# Refining a nanobody against a thioredoxin-like fold protein

A tryptophan sits beside a pair of arginines on one helix of the target, a thioredoxin-like fold domain-containing protein from Thermoproteaceae. We follow a nanobody that covers this spot, comparing each mutant with the best design so far, called the reference. All structures and binding effects here are predicted by computation, and none has been measured.

Target sequence: MDIEVFVHPTCSTCHALLQRLHRWGLMDKVRIIDTSRDPYMAIERGVRSVPSIFINGELMFAGIIDFNELHAILTGSNKPSQSVEEDELIQAFLRGVLDSVATALWLYVNEDCSALLRDEKTLKAMMGIGDEELRRFIKSAAKMDCSALVSRNEESFLRVIATNFTREVYWVLGAMKWENVGRLYTRESLAHWMIVRSALGRVGLRPHRLSEPVFSSKVAKVQDYLGRNFDELMSKVIKEQEEIAKDWPKLV

Starting nanobody: QVQLVESGGGSVQPGESLRLSCQASGRTFLIDAMAWYRQAPGKQRELVARIDSRRYIYYGDSAWGRFTISRDNTRNTVYLQMTSLNVEDTAVYYCNGESSYNAAYLDPDDYWGRGTQVTVSS

A model of the two together, with the target as the first chain:
Amino acid sequence: MDIEVFVHPTCSTCHALLQRLHRWGLMDKVRIIDTSRDPYMAIERGVRSVPSIFINGELMFAGIIDFNELHAILTGSNKPSQSVEEDELIQAFLRGVLDSVATALWLYVNEDCSALLRDEKTLKAMMGIGDEELRRFIKSAAKMDCSALVSRNEESFLRVIATNFTREVYWVLGAMKWENVGRLYTRESLAHWMIVRSALGRVGLRPHRLSEPVFSSKVAKVQDYLGRNFDELMSKVIKEQEEIAKDWPKLV
Amino acid sequence: QVQLVESGGGSVQPGESLRLSCQASGRTFLIDAMAWYRQAPGKQRELVARIDSRRYIYYGDSAWGRFTISRDNTRNTVYLQMTSLNVEDTAVYYCNGESSYNAAYLDPDDYWGRGTQVTVSS
């Protein structure tokens, strides 16, 4: 069984995955590909997020990892078929969206689930489900009010967006306080960041103008959330990133 | 946020049985899989048994055929029934909870108990 794991040295989910593989005694079962060293291998395979796991050349997990299923695969265990309830499928979808800042931002800004629903391979990998469950989800999701889903889960979207904004500030500027970040990242700069970060170049880019009331309102909500939470998030991001950097040479 | 407390350890003779318990408290909805690890003196910590939220069960080589892991979600408790104990099973046994939330929320990836001593001696 050929298992390839695409990772990045800034990725906290990648760090957690590698630590679990080590803790389980299963590191020798996988081949690790560091996308900061081998970016064209990731591009060739269509990797859009890390971590991504391919099994015998097929994308199995993307962004969020079903660690229970991964463990079962790596140990060669036959896992009993389990029925998954419809509300569990919606939660799996949300977890998959919220694991990727690009996907979370794209959905938060655009409130349009249809693009995600059309990419069945990525959706299946993102949700960690089988073909039957995917078919059931796609049918039920056709009737889903995507705007309502986003608004009911707005705190989760804001947290993912703000946490990743804070990581990006850390990567570029180091430790910062919100007092200083607000002077560097105006409302207009934040709006620009939200649009650009939701896409890979022009792939997935859906422009919005700050004059649009819905988009302007969402920018304001992100800005307000950062004002309340940035300094706490930065202290956690510093600890997270330092821990990853310490462990990375031992794990990759 | 999440606390794990082991109990049921003690001293027994070879061939006897023990039942370990681990009760989770706090934000227990964060825990997805629960496991028992053990660490004998001078050895690395090793996975003994793991049970996930979908009730898939894994036993390490040292536990297979002799130990049974089970989970009571109502009580937020995981159990390890150990039978046919031998001197090689002497170790500190640790309860582990794997987080259902990843590091994107900056929560811990897993949680550990303090451990409970199991001693098997004639």
């Amino acid at each position: 069984m050929d298992i390839e794991v695409f990772v990045h040295p800034t990725c906290s989910t990648c760090h957690a995955l590698l630590q679990r593989l080590h803790r389980w005694g299963l590191m020798d079962k996988v081949r690790i590909i560091d996308t900061s060293r081998d970016p064209y291998m990731a591009i060739e395979r269509g990797v859009r997020s890390v971590p991504s796991i391919f099994i015998n050349g097929e994308l199995m997990f993307a962004g969020i990892i079903d660690f229970n299923e991964l463990h079962a695969i790596l140990t060669g265990s036959n896992k009993p078929s389990q029925s998954v309830e419809e509300d569990e499928l919606i939660q799996a979808f949300l977890r998959g969206v919220l694991d990727s800042v690009a996907t979370a931002l794209w959905l938060y800004v655009n409130e349009d689930c249809s693009a995600l629903l059309r990419d069945e391979k990525t959706l299946k990998a993102m949700m960690g489900i089988g073909d039957e469950e995917l078919r059931r989800f796609i049918k039920s999701a056709a009737k889903m009010d995507c705007s309502a889903l986003v608004s009911r889960n707005e705190e989760s979207f804001l947290r993912v967006i703000a946490t990743n904004f804070t990581r990006e500030v850390y990567w570029v500027l180091g430790a910062m306080k919100w007092e200083n970040v607000g002077r560097l990242y105006t409302r207009e700069s934040l709006a620009h960041w939200m649009i650009v970060r939701s896409a890979l170049g022009r792939v997935g880019l859906r422009p919005h103008r700050l004059s649009e009331p819905v988009f302007s309102s969402k920018v304001a909500k992100v800005q307000d959330y950062l004002g309340r939470n940035f300094d706490e998030l930065m202290s956690k991001v510093i600890k997270e990133q330092e821990e990853i950097a310490k462990d990375w040479p031992k794990l990759v | 946020q999440v606390q794990l407390v082991e109990s049921g350890g003690g001293s027994v003779q070879p061939g006897e049985s023990l039942r370990l318990s681990c009760q989770a408290s706090g934000r227990t909805f964060l825990i997805d899989a629960m496991a028992w690890y053990r660490q004998a003196p001078g050895k690395q910590r090793e996975l003994v048994a793991r049970i996930d939220s979908r009730r898939y069960i894994y036993y390490g080589d040292s536990a297979w055929g002799r130990f049974t892991i089970s989970r009571d979600n109502t009580r937020n408790t995981v159990y390890l029934q150990m039978t046919s104990l031998n001197v090689e099973d002497t170790a500190v046994y640790y309860c582990n909870g794997e987080s259902s939330y990843n590091a994107a929320y900056l929560d811990p990836d897993d949680y550990w108990g303090r451990g409970t001593q199991v001693t098997v001696s004639s």

Residues are numbered sequentially along each chain, without an antibody numbering scheme.

## 1. E98R

In the starting design, our first reference, E98 in the binder's CDR3 forms a salt bridge with target R20, hydrogen-bonds to W24 and packs against both. With E98R, predicted affinity falls sharply.

No reliable pose emerges. A likely reason is that arginine brings a positive charge up to R20 and cannot accept hydrogen bonds as glutamate does. E98 stays.

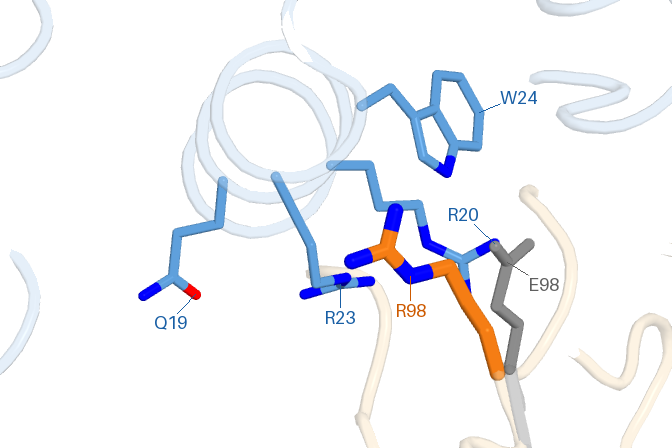
E98R laid onto the reference pose near target R20, R23 and W24, with the old side chain gray, the new one orange and target residues blue. Here and below, any dashes link polar atoms that lie close in one sampled model; the text goes by what most predictions agree on, which may be fewer bonds.

## 2. L106H

L106, also in CDR3, rests against target T163, K236 and E240. For L106H, we'd expect weaker binding than the reference's.

The histidine hydrogen-bonds to target R167 and E240 but leaves T163 and K236, and the pose shifts. Contacts appear elsewhere, including a salt bridge from binder D32 to target R95, while binder D109 loses its hold on target A16 and its backbone hydrogen bond to R20. New polar contacts apparently fail to repay the lost fit, and we keep leucine.

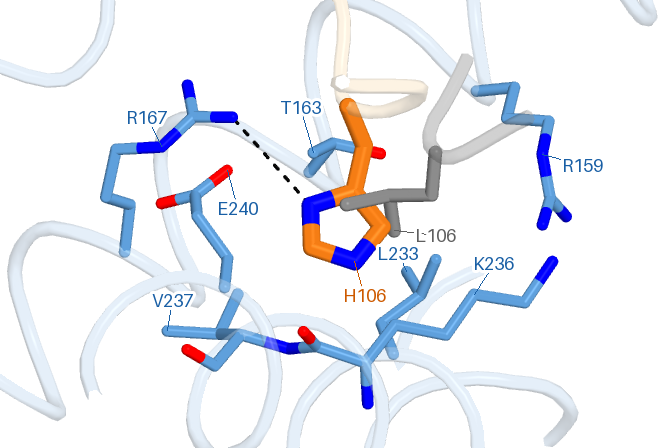
L106H among target T163, R167, K236 and E240.

## 3. Y58W and Y105F

Y58 in CDR2 lies against target H71 and T75, while Y105 in CDR3 packs against target R159 and shares a backbone hydrogen bond with it. Introduced together, Y58W and Y105F are predicted to be neutral for binding.

W58 keeps the same partners. F105 lacks the hydrogen bond but spreads across target S156, R159 and V160. Both sites seem to accept another aromatic ring, although opposing effects could cancel. Neither substitution is carried forward.

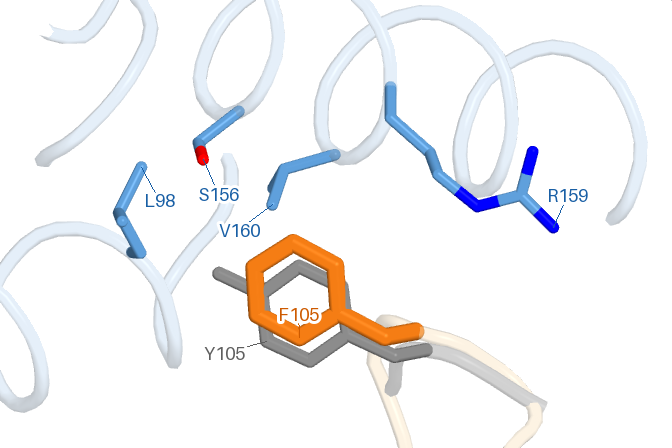
Y105F beside target S156, R159 and V160.

## 4. Y58L and D110E

This mutant replaces the Y58 ring, next to target H71 and T75, with leucine. It also lengthens D110 in CDR3, which packs against target R23 and forms a salt bridge with it. For predicted binding, the pair is very harmful.

The mutant finds no convincing placement. Glutamate keeps the charge but may carry it too far, and leucine may fit poorly where the ring lay. We cannot separate these effects, and the reference stands.

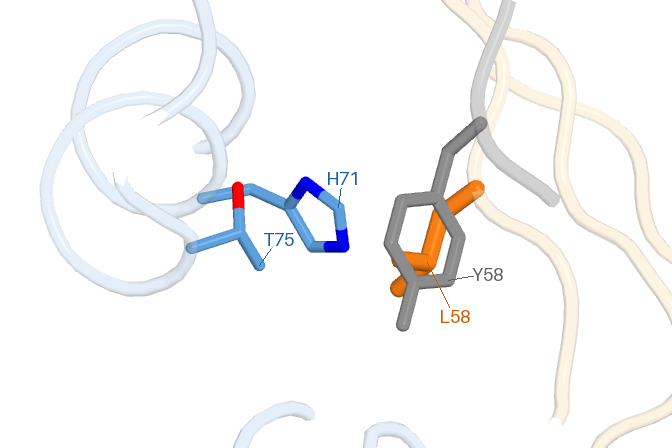
Y58L beside target H71 and T75.

## 5. R54K and Y58P

R54 in CDR2 forms a salt bridge with target D66, contacts Q82 through packing and a backbone hydrogen bond, and sits near the like-charged K79. Y58 still leans on target H71 and T75. When R54K and Y58P are introduced, the complex is predicted to be tighter.

K54 gives up the arginine's contacts and lies near target R95, another positive charge, while P58 makes no lasting contact. Elsewhere, binder R50 gains packing against target W24, D52 gains a hydrogen bond to target N68, and D32 now bonds to N68 through the backbone. Binder E98 loses its salt bridge to R20.

The new side chains' own contacts do not explain the gain. CDR2 may settle more favorably, but neither substitution can take the credit alone. This mutant becomes the reference.

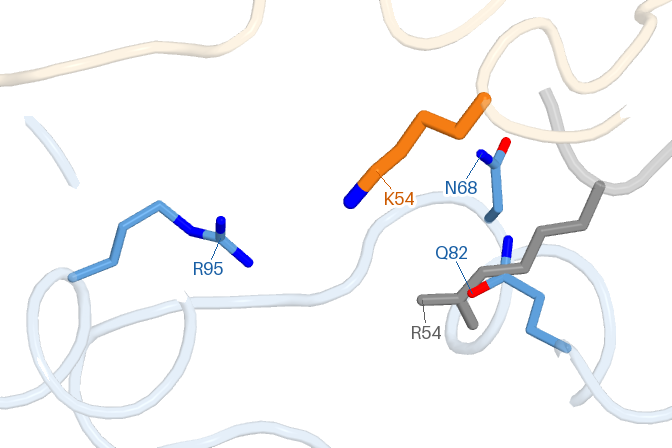
R54K with target N68, Q82 and R95, the old binder laid onto the new pose.

## 6. E98N

In the new reference, binder E98 still packs against target R20 and W24 and hydrogen-bonds to W24. For E98N, computed binding deteriorates greatly.

The modelled complex has no dependable arrangement. Since both a longer, positive residue and a shorter, neutral one fare badly, this position probably needs glutamate's reach, its charge or both, even without a steady salt bridge. We retain E98.

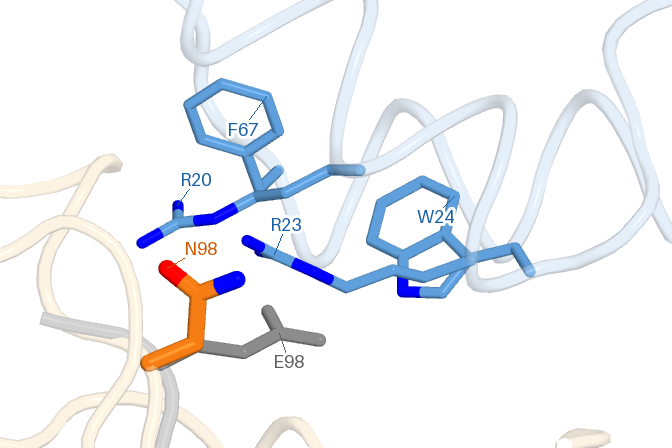
E98N laid onto the reference pose near target R20, R23 and W24.

## 7. R50Y

R50 in CDR2 packs against target W24, N68 and H71 and hydrogen-bonds to N68. Following R50Y, predicted affinity decreases steeply.

How this mutant would dock is uncertain. Tyrosine can pack against aromatic neighbors, but its rigid ring may be unable to follow arginine's path between them to N68. The reference is unchanged.

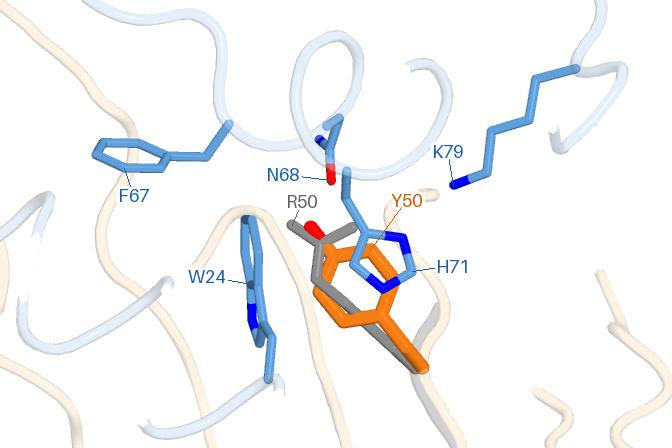
R50Y laid onto the reference pose near target W24, N68 and H71.

## 8. R50K

Lysine preserves the positive charge of binder R50, which spans target W24, N68 and H71. For R50K, we'd expect binding to be far weaker than the reference's.

Again no trustworthy pose is found, so charge alone seems insufficient. Arginine ends in a flat guanidinium group that can lie against rings while donating hydrogen bonds, and lysine's compact amine is a poor copy of that. R50 remains.

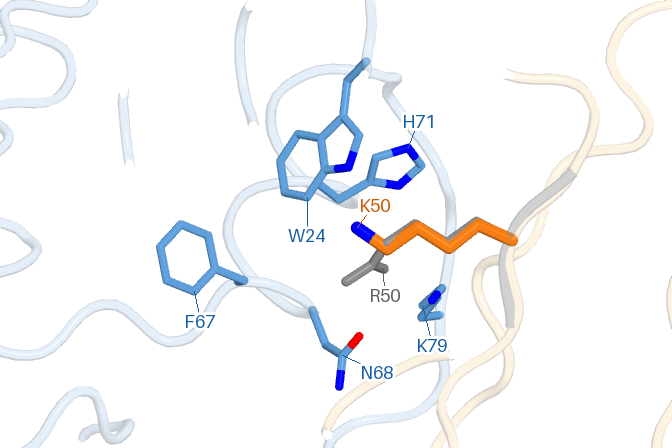
R50K laid onto the reference pose near target W24, N68 and H71.

## 9. D110N

Binder D110 now forms salt bridges with target R20 and R23. Introduced into this binder, D110N is a major predicted setback.

No well-defined complex results. Asparagine is nearly the same size as aspartate, which points to the lost negative charge as the cause. The earlier mutant containing D110E hints that length matters too, though it also carried Y58L. We keep D110.

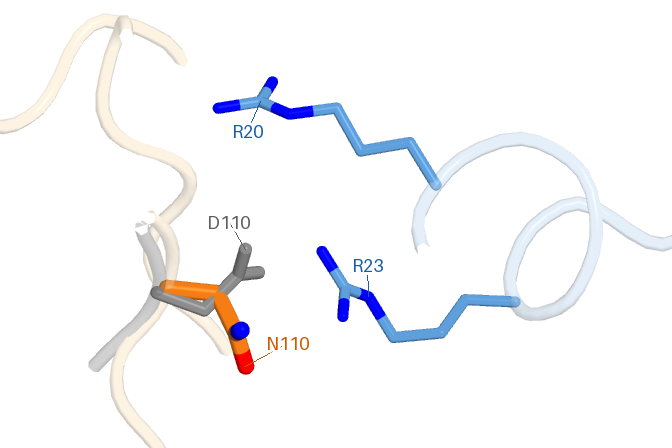
D110N beside target R20 and R23.

## 10. D52K

D52 in CDR2 packs against target N68 and hydrogen-bonds to it. For modelled binding, D52K is strongly harmful.

The binder can no longer be placed with confidence. Lysine is probably too long to preserve the N68 contact, and it adds positive charge to a loop already holding R50, K54 and R55. The substitution is dropped.

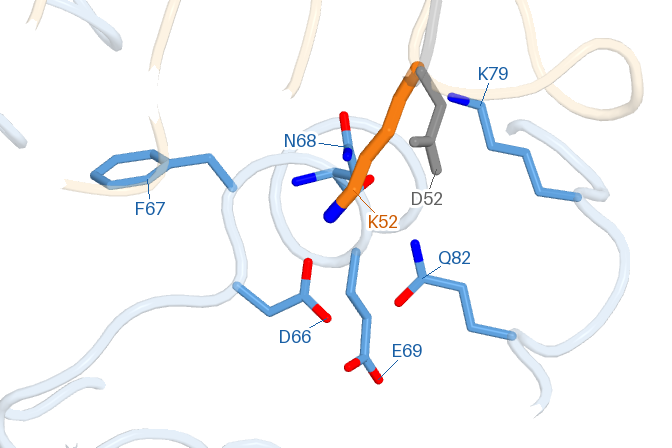
D52K laid onto the reference pose near target D66, N68 and K79.

## 11. A103N

A103 in CDR3 makes a backbone hydrogen bond with target R167. When A103N is introduced, the predicted complex is about as tight as before.

Asparagine keeps that bond and adds one to target S12, while binder R55 loses its packing against target Q82. The extra bond may do little more than replace bonds to water. Alanine stays in the reference.

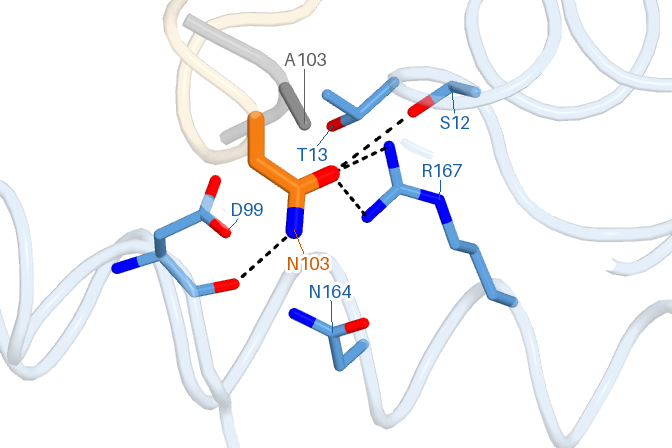
A103N near target S12 and R167.

## 12. R50T

Here a short, branched threonine replaces binder R50, with its contacts to target W24, N68 and H71. For R50T, computed binding deteriorates severely.

No credible pose is obtained, plausibly because threonine cannot span those partners. Together with the tyrosine and lysine results, this suggests that the site needs arginine's combination of length, flat tip and hydrogen-bond donors. R50 is retained.

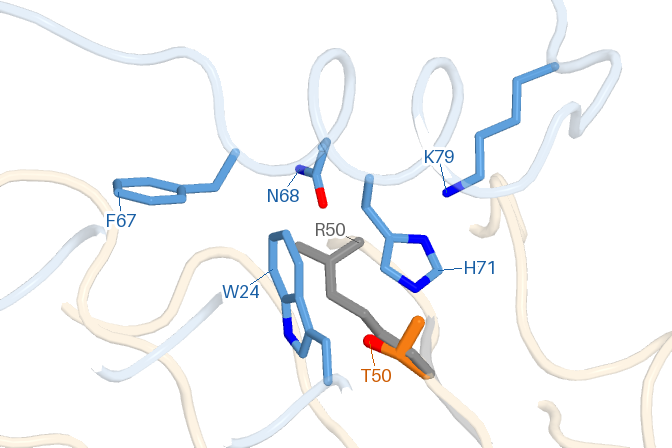
R50T laid onto the reference pose near target W24, N68 and H71.

## 13. D109Y

D109 in CDR3 packs against target A16, makes a backbone hydrogen bond with R20 and forms a salt bridge with R23. Following D109Y, predicted affinity increases.

The salt bridge goes, but the backbone bond survives. Tyrosine lies along target S12, H15, A16 and Q19, hydrogen-bonding to H15 and the backbone of S12. This broader fit to the helix probably outweighs the lost charge, especially with binder D110 next door to serve the arginines. This mutant becomes the reference.

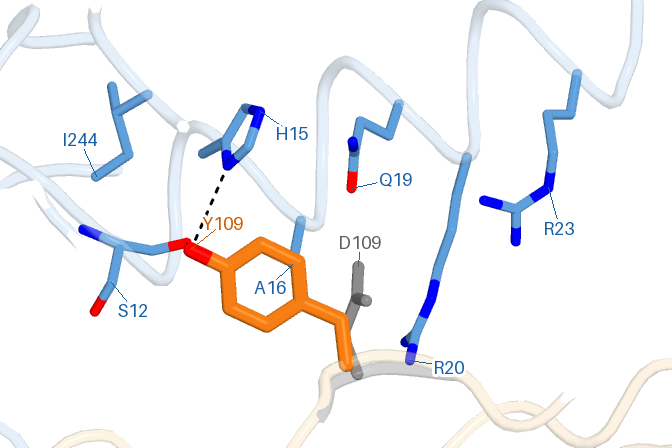
D109Y beside target S12, H15, A16, Q19, R20 and R23.

## 14. M34I

M34 in CDR1 has no persistent contact with the target. For M34I, we'd expect binding on par with the reference's.

Isoleucine makes no steady contact either. Exchanging hydrophobic residues away from the interface seems to matter little here, and we keep methionine.

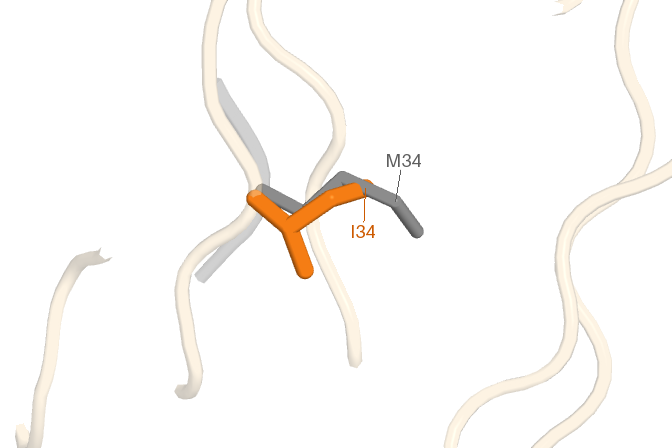
M34I, with no target residue close enough to be drawn.

## The best design

The best design carries R54K, Y58P and D109Y. Its interface is modelled with confidence, and it is predicted to bind far better than the starting nanobody.

Final sequence: QVQLVESGGGSVQPGESLRLSCQASGRTFLIDAMAWYRQAPGKQRELVARIDSKRYIPYGDSAWGRFTISRDNTRNTVYLQMTSLNVEDTAVYYCNGESSYNAAYLDPYDYWGRGTQVTVSS

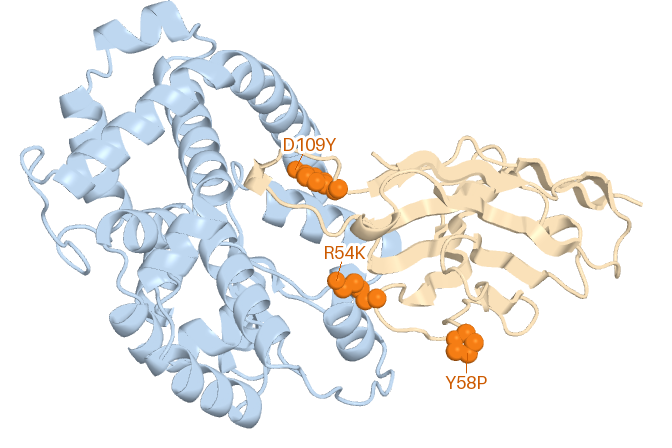
The whole final complex, with the target pale blue, the binder pale orange and side chains that differ from the start as orange spheres.

## What this target wants

The predictions favor a binder built around target R20, R23, W24 and N68. In CDR3, that means glutamate at 98 against R20 and W24, and aspartate at 110 paired with both arginines. In CDR2, it means arginine at 50 reaching W24, H71 and N68, with aspartate at 52 also bonding to N68.

Around this core, the models favor tyrosine at binder position 109, covering the target helix from S12 to R20, and leucine over histidine at 106, against target T163, K236, V237 and E240. K54 and P58 are supported only as a pair. Binder positions 34, 103 and 105 appear more forgiving, though they yield no predicted gain.

The results argue against neutralizing or reversing the acids at 98 and 110, putting lysine at 52, or replacing R50 even with another positive residue. An added hydrogen bond is no guarantee of better predicted binding, and a salt bridge can be worth trading when its replacement fits more of the target's surface.